Substitutions in a minibinder against methylated-DNA--[protein]-cysteine S-methyltransferase

The target is methylated-DNA--[protein]-cysteine S-methyltransferase from Actinomycetota.

Target sequence: MTTTLHHLSVPTPTTPLTVLLDGNTVVASGFASADALRERLSEPTALVAAPADHPVGTALRAWLAGDEGALDRVEVSQPGTDFQQQVWAALRAIPAGRTRSYGEVAAAVGRPGASRAVGSACARNRLAPFVPCHRVLPADGATGAYAWGADVKRWLLDAEASATT

Starting binder sequence: SKPRKELIEFLEELKNSPDPNLRKIYEIFLEMYEEHGEEFLGNDEESAEILNEFVDKLSAEEKKFNKKQQDAADKLIELIINVRNQ

Backbone model:
């Protein structure tokens, strides 16, 4: 059986952001084409363009216009272990303009010392930037890796830091 | 304990799997446990570094893993974390 999802994309200063939608829930997102996101899903999936007035499209446009909280209100869902789910929830609690180390996230989820497992959970995240793994940095202050590339991570961090001044 | 029982049961599944990559995940766990003993499953700073080493060893193999194998590695990590936190 083939699952059908809606897709929509918005332009950014970097690569366009695409979301795959099950109803009003984002089930995949990233700075790539809809076809590229589909290839990362576990099931065969057909894609249909989202309606022009889809509420997630409205939230994305508000976000690009400067409403940094707009994405926090969007429902998201991705498969993962209970630990991974706890990490992703902790990431959504990091305010725009703030960052955490991997060790700080591990401590926040009640698992101090599990920083590499937090890093693995960040690497498994299918929902950038709604689940904001770009806000997690190595303790030494380096920018760190990002699934969508250093230029996207830098843009997200710079945009969020500018909004807090 | 329930977390330890769950870990042991899953390790038996990996050990007896016909999938050589699932058996490899078991072998990496066994190697860590043979080297570090119960400290591998502890909850102090030394144990945290041992857990991080285990995750790094799994990550080195994951480029070869399909989704089922990756999910198994992720589950094993979670079960270890649950034992450590009891």
């Amino acid at each position: 059986m083939t699952t059908t999802l809606h897709h929509l994309s918005v332009p950014t200063p970097t690569t366009p952001l695409t979301v795959l939608l099950d109803g009003n829930t984002v089930v995949a997102s990233g700075f790539a084409s809809a076809d590229a996101l589909r290839e990362r899903l576990s099931e065969p999936t057909a894609l249909v363009a989202a309606p022009a007035d889809h509420p997630v499209g409205t939230a994305l446009r508000a976000w690009l216009a400067g409403d940094e909280g707009a994405l926090d209100r969007v429902e998201v869902s991705q498969p993962g272990t209970d630990f991974q789910q706890q990490v992703w929830a902790a990431l959504r609690a990091i305010p725009a303009g703030r960052t955490r180390s991997y060790g700080e996230v591990a401590a926040a989820v009640g698992r101090p010392g599990a920083s590499r497992a937090v890093g693995s959970a960040c690497a498994r995240n299918r929902l950038a930037p709604f689940v904001p793994c770009h806000r997690v940095l190595p303790a030494d202050g380096a920018t760190g890796a990002y699934a969508w590339g250093a230029d996207v991570k830098r843009w997200l961090l710079d945009a969020e830091a500018s909004a807090t001044t | 304990s329930k977390p330890r029982k769950e870990l042991i049961e899953f390790l038996e599944e990996l050990k007896n799997s016909p999938d050589p990559n699932l058996r490899k995940i078991y072998e990496i766990f066994l190697e860590m446990y043979e080297e570090h003993g119960e400290e591998f499953l502890g909850n102090d700073e030394e144990s945290a570094e041992i857990l991080n080493e285990f995750v790094d060893k799994l990550s080195a193999e994951e480029k070869k893993f399909n989704k089922k194998q990756q999910d198994a590695a992720d589950k094993l990590i979670e079960l270890i974390i649950n034992v450590r936190n009891q």

All structures and binding outcomes here come from prediction, not measurement.

The first variant changes binder glutamate 78 to glutamine, in helix 4, and underperforms the starting design in silico. Glu78 lies against target Thr81, Asp82 and Phe83 and hydrogen-bonds to the Phe83 backbone. Glutamine removes a negative charge close to Asp82, which might seem useful, but the binder can no longer be placed reliably. The carboxylate may be worth more as a hydrogen-bond acceptor than it costs in repulsion.

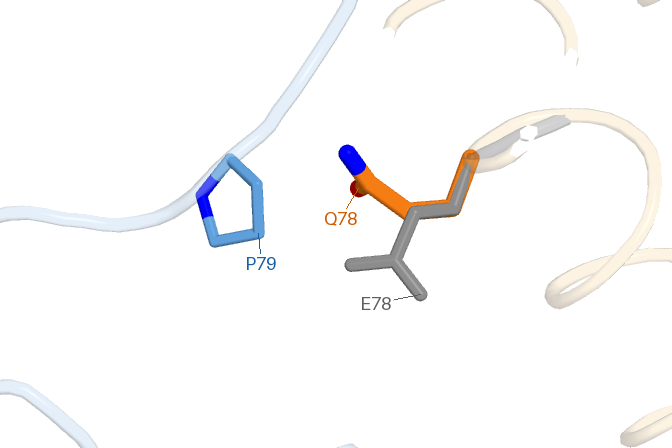
Glutamate 78 (gray) to glutamine (orange), with target Pro79 (blue) and the previous binder superimposed on the new pose. Each close-up shows one of several predicted models, with close polar atoms joined by dashes; a bond that most other predictions lack is treated as absent in the text.

Changing binder isoleucine 81 to aspartate, also in helix 4 of the starting design, is expected to hurt. Ile81 rests against target Phe83 and Arg111, whereas the aspartate variant has no dependable pose. Although an acid could in principle pair with the arginine, the aromatic ring and the arginine's hydrocarbon stem probably call for a nonpolar partner.

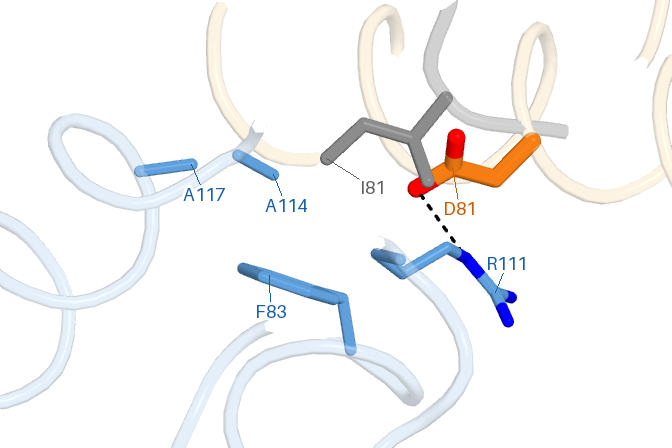
Isoleucine 81 to aspartate, with target Phe83, Arg111, Ala114 and Ala117.

A variant changing isoleucine 81 to leucine outperforms the starting design by a wide margin in silico. Leu81 keeps the contacts with target Phe83 and Arg111 and adds a hydrogen bond from its own backbone to Arg111. The two side chains are the same size, but leucine branches farther from the main chain, which may let the helix settle more favorably. This variant becomes the best design so far.

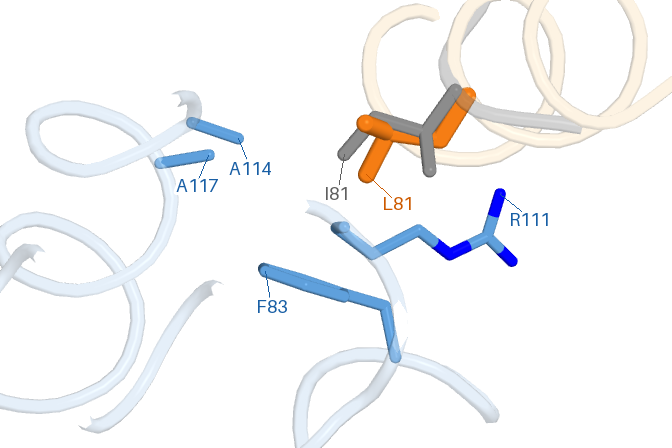
Isoleucine 81 to leucine, with target Phe83, Arg111, Ala114 and Ala117.

With Leu81 in place, changing binder alanine 48 to tyrosine in helix 3 is expected to hurt greatly. Ala48 sits against target Gly113, and tyrosine extends the contact to Ala114. Because glycine allows a close approach to the target loop, a bulky ring may hold the helix away even while touching more of the surface.

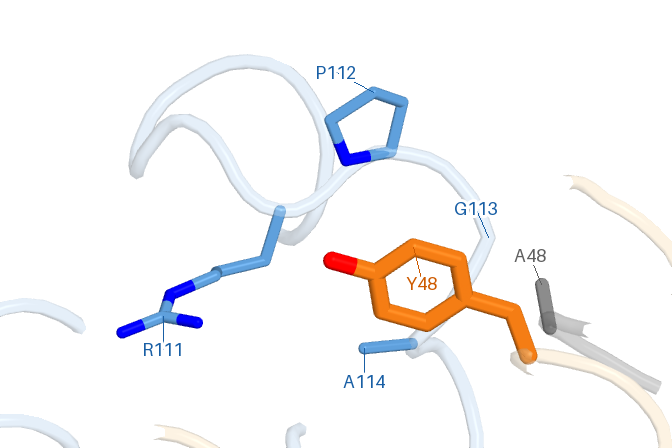
Alanine 48 to tyrosine, with the target loop from Arg111 to Ala114.

Substituting binder valine 55 to aspartate, in helix 3, makes the design underperform severely in silico. Val55 is nestled against target Arg116 and Ala117; with aspartate, the binder's position is uncertain. A likely cost is stripping water from a carboxylate at a largely nonpolar contact, despite the nearby arginine.

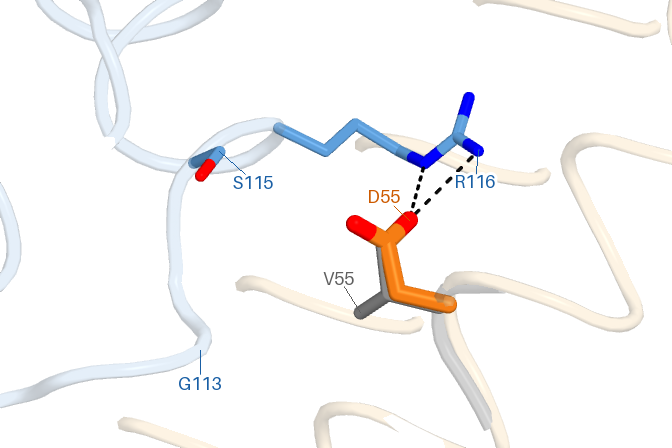
Valine 55 to aspartate, with target Gly113, Ser115 and Arg116 and the previous binder overlaid on the new pose.

The variant taking binder arginine 84 to tyrosine, in helix 4, underperforms the best design so far in silico. Arg84 only grazes target Pro112, and tyrosine makes a similarly faint contact with Arg111. The binder shifts, and its Leu81 backbone loses the hydrogen bond to target Arg111, suggesting that a peripheral substitution can disturb a more valuable neighbor.

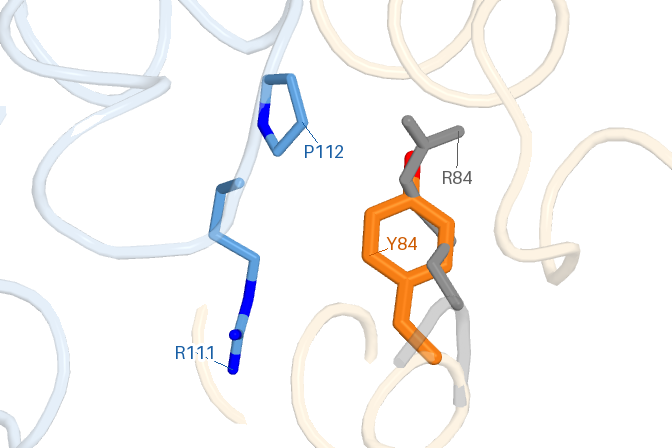
Arginine 84 to tyrosine, with target Arg111 and Pro112.

In helix 4, changing binder aspartate 74 to glutamate is expected to hurt substantially. Asp74 forms a hydrogen bond with target Gln84 and a salt bridge with Arg124. Glutamate preserves the charge but adds a methylene group, and no reliable complex emerges. Reaching both partners probably depends on the shorter side chain.

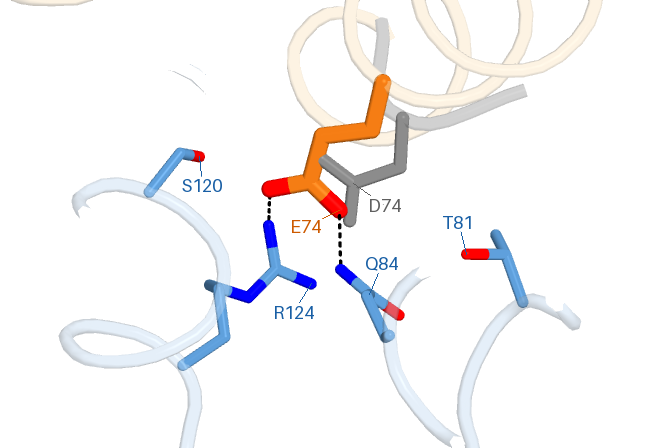
Aspartate 74 to glutamate, with target Thr81, Gln84, Ser120 and Arg124.

Changing binder valine 55 to methionine gives a variant that strongly underperforms in silico. The valine contact with target Arg116 and Ala117 gives way to a poorly defined pose. Methionine is nonpolar but longer and more flexible, so hydrophobicity alone appears insufficient here.

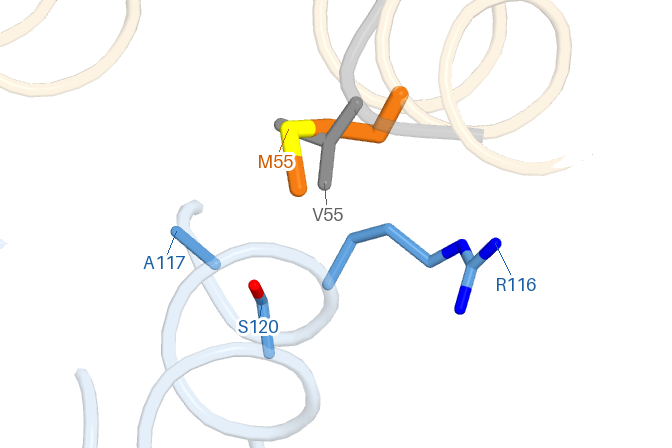
Valine 55 to methionine, with target Arg116, Ala117 and Ser120.

The substitution of binder valine 55 to tryptophan is expected to hurt greatly as well. Where valine fits against target Arg116 and Ala117, tryptophan leaves the binder without a trustworthy placement. Taken with the methionine result, this suggests little spare room between the binder and target helices.

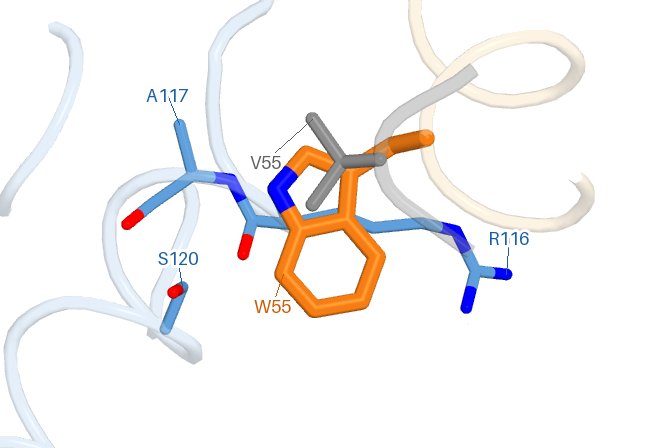
Valine 55 to tryptophan, with target Arg116, Ala117 and Ser120.

Changing binder glutamine 70 to isoleucine, in helix 4, is expected to help. Gln70 scarcely reaches target Arg124, whereas Ile70 lies against it. A nonpolar side chain may support the arginine's hydrocarbon stem while leaving its charged tip available to binder Asp74. Ile70 joins Leu81 in the best design so far.

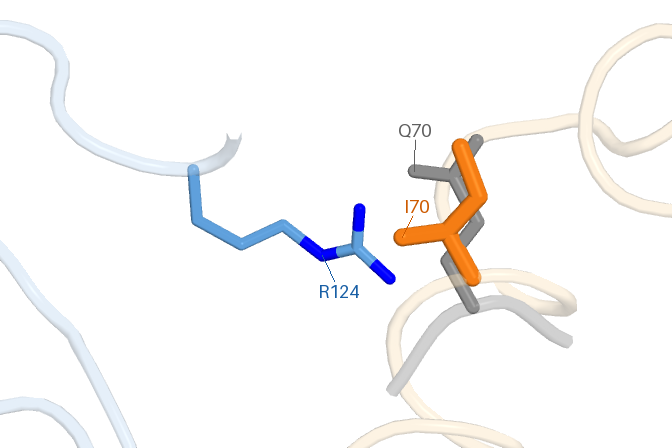
Glutamine 70 to isoleucine, with target Arg124.

A variant combining binder valine 55 to alanine, leucine 81 to valine and asparagine 85 to histidine underperforms that design by a large margin in silico. Beforehand, Val55 meets target Arg116 and Ala117, Leu81 meets Phe83 and Arg111, and Asn85 meets Arg111; afterward, the pose is unreliable. Shrinking nonpolar side chains on both helices could leave gaps, but the loss cannot be assigned to any one substitution.

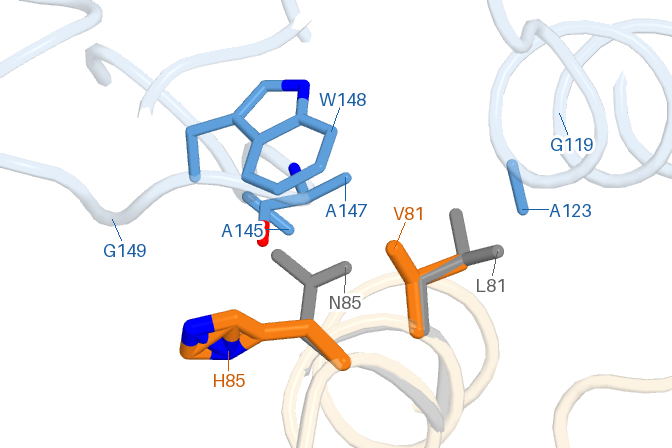
Leucine 81 to valine and asparagine 85 to histidine, with target Gly119, Ala123 and Trp148 and the previous binder overlaid on the new pose.

Together, binder aspartate 44 to serine, lysine 64 to glutamine and arginine 84 to methionine give a variant that outperforms the best design so far in silico. Position 44, in a loop, and position 64, in helix 3, make no persistent target contact before or after. Arg84 also has none in this background, and Met84 merely brushes target Arg111. These contacts do not explain the gain, and no substitution can be credited alone. All three are carried forward.

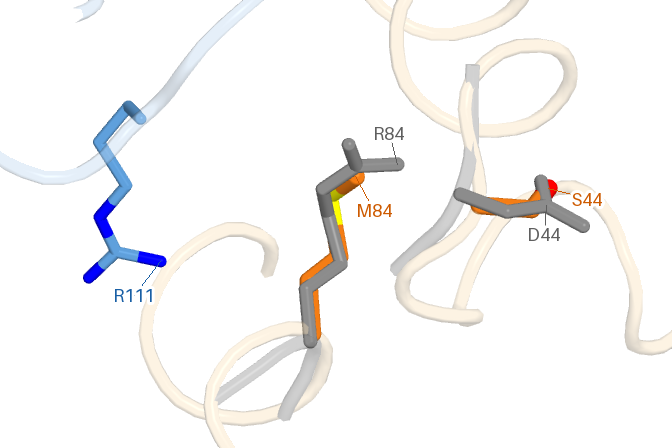
Arginine 84 to methionine and aspartate 44 to serine, with target Arg111.

Changing binder isoleucine 70 to tryptophan, aspartate 74 to threonine and glutamate 78 to asparagine, all in helix 4, is expected to hurt severely. Ile70 and Asp74 engage target Arg124, Asp74 also bonds to Gln84, and Glu78 now bonds to the backbones of Asp82 and Phe83. The variant has no convincing pose. Losing both acids while adding bulk plausibly disrupts this face, although the effects cannot be separated.

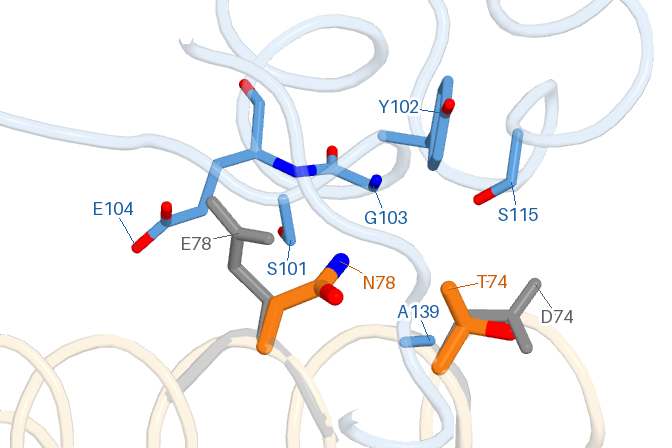
Glutamate 78 to asparagine and aspartate 74 to threonine, with target Ser101 through Glu104 and the previous binder overlaid on the new pose.

At the end of helix 4, the variant changing binder asparagine 85 to valine underperforms in silico. Both side chains lie against target Arg111, so the contacts offer no clear explanation. A polar residue may simply suit this helix end better than a beta-branched, nonpolar one.

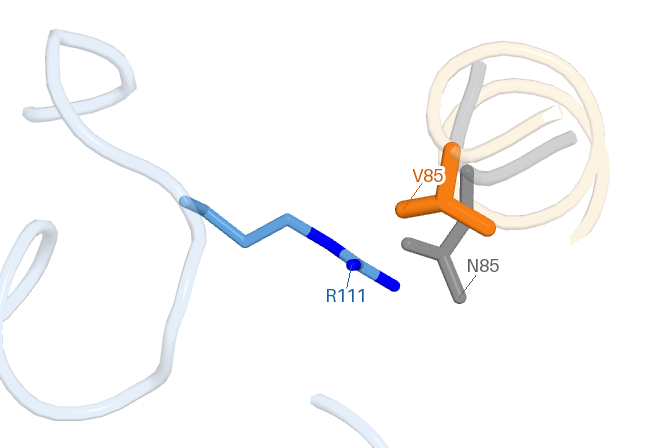
Asparagine 85 to valine, with target Arg111.

Substituting binder glutamate 78 to serine is expected to hurt greatly. Serine still touches target Thr81 but gives up the packing against Asp82 and the hydrogen bonds to the Asp82 and Phe83 backbones. Binder Asn52 also loses its bond to the backbone of target Ser115. Serine seems too short for this site, and relieving the like-charge pairing again fails to compensate.

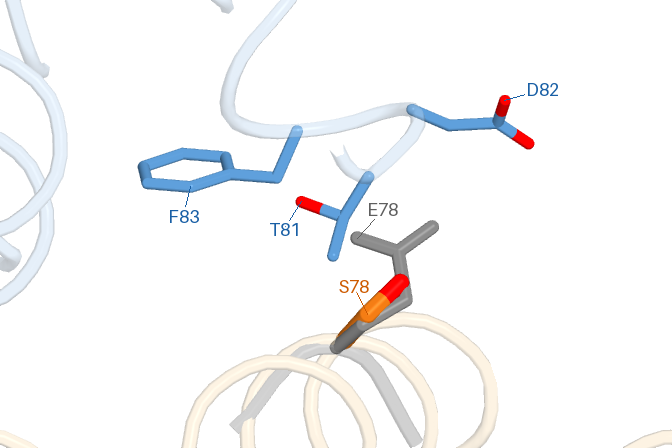
Glutamate 78 to serine, with target Thr81, Asp82 and Phe83.

With the substitution of binder aspartate 56 to tyrosine in helix 3, the design underperforms heavily in silico. Asp56 lies along target Arg116 and forms a salt bridge with it, while the tyrosine variant cannot be positioned with confidence. An aromatic ring can stack on arginine, but here it apparently cannot replace a compact, charged partner.

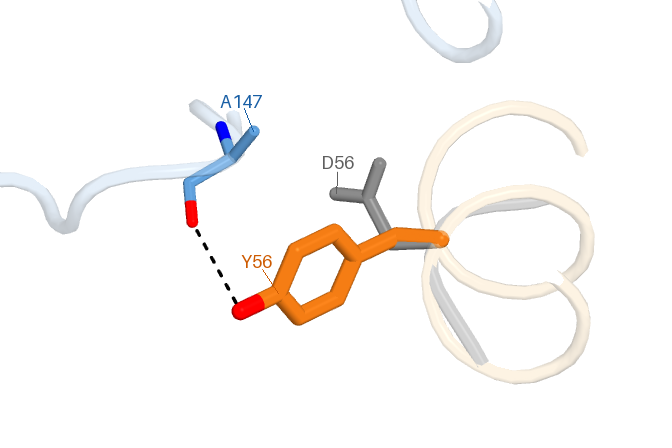
Aspartate 56 to tyrosine, with target Ala147 and the previous binder overlaid on the new pose.

Changing binder alanine 48 to aspartate is expected to hurt substantially. Asp48 retains the contact with target Gly113 and gains a salt bridge to Arg111, around which other binder contacts rearrange. Met84 now presses against that arginine, Asn85 trades packing for a hydrogen bond, and Leu81 loses its backbone bond. Binder Asn52 also loses its bond to target Ser115. The new salt bridge may draw Arg111 out of a better arrangement and, as with tyrosine, a larger side chain may crowd the loop.

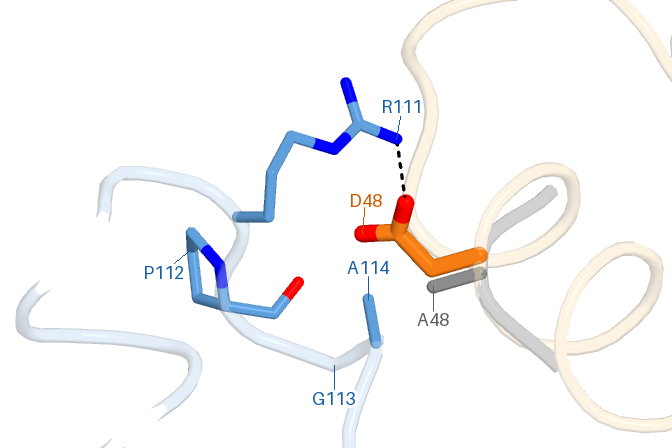
Alanine 48 to aspartate, with the target loop from Arg111 to Ala114.

The best design overall carries aspartate 44 to serine, lysine 64 to glutamine, glutamine 70 to isoleucine, isoleucine 81 to leucine and arginine 84 to methionine. It far outperforms the starting design in silico, and its interface is predicted with confidence.

Final binder sequence: SKPRKELIEFLEELKNSPDPNLRKIYEIFLEMYEEHGEEFLGNSEESAEILNEFVDKLSAEEKQFNKKQIDAADKLIELILNVMNQ

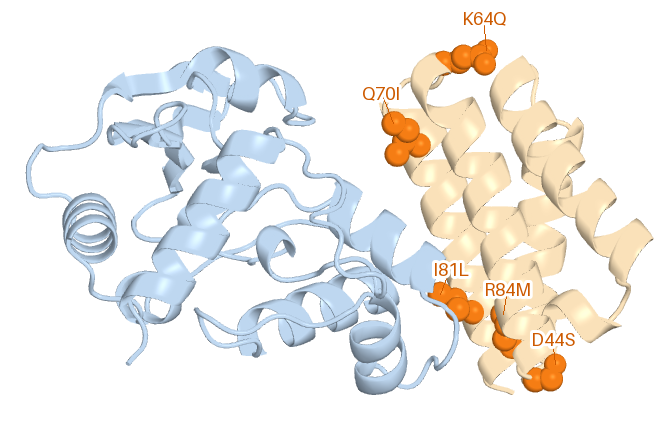
The final complex, with the target pale blue, the binder pale orange and side chains that differ from the start as orange spheres.

The predictions favor a binder whose helices 3 and 4 meet target Arg111, Arg116 and Arg124 with closely fitted nonpolar groups and precisely placed acids. On binder helix 4, they favor leucine at 81 against target Phe83 and Arg111, isoleucine at 70 against Arg124, and asparagine over valine at 85. Position 74 appears to need the short aspartate to link target Gln84 and Arg124, while position 78 needs glutamate's reach and charge at the Asp82 and Phe83 backbones.

On binder helix 3, the predictions favor a small alanine at 48 against target Gly113, a compact valine at 55 against Arg116 and Ala117, and aspartate at 56 for the Arg116 salt bridge. Binder Asn52 bonds to the target backbone and binder Glu62 pairs with Arg124, although neither is varied. The changes predicted to be worth avoiding are bulk or negative charge at 48 and 55, an acid at 81, tyrosine at 56 or 84, a longer acid at 74, and neutralizing Glu78 merely because target Asp82 lies nearby.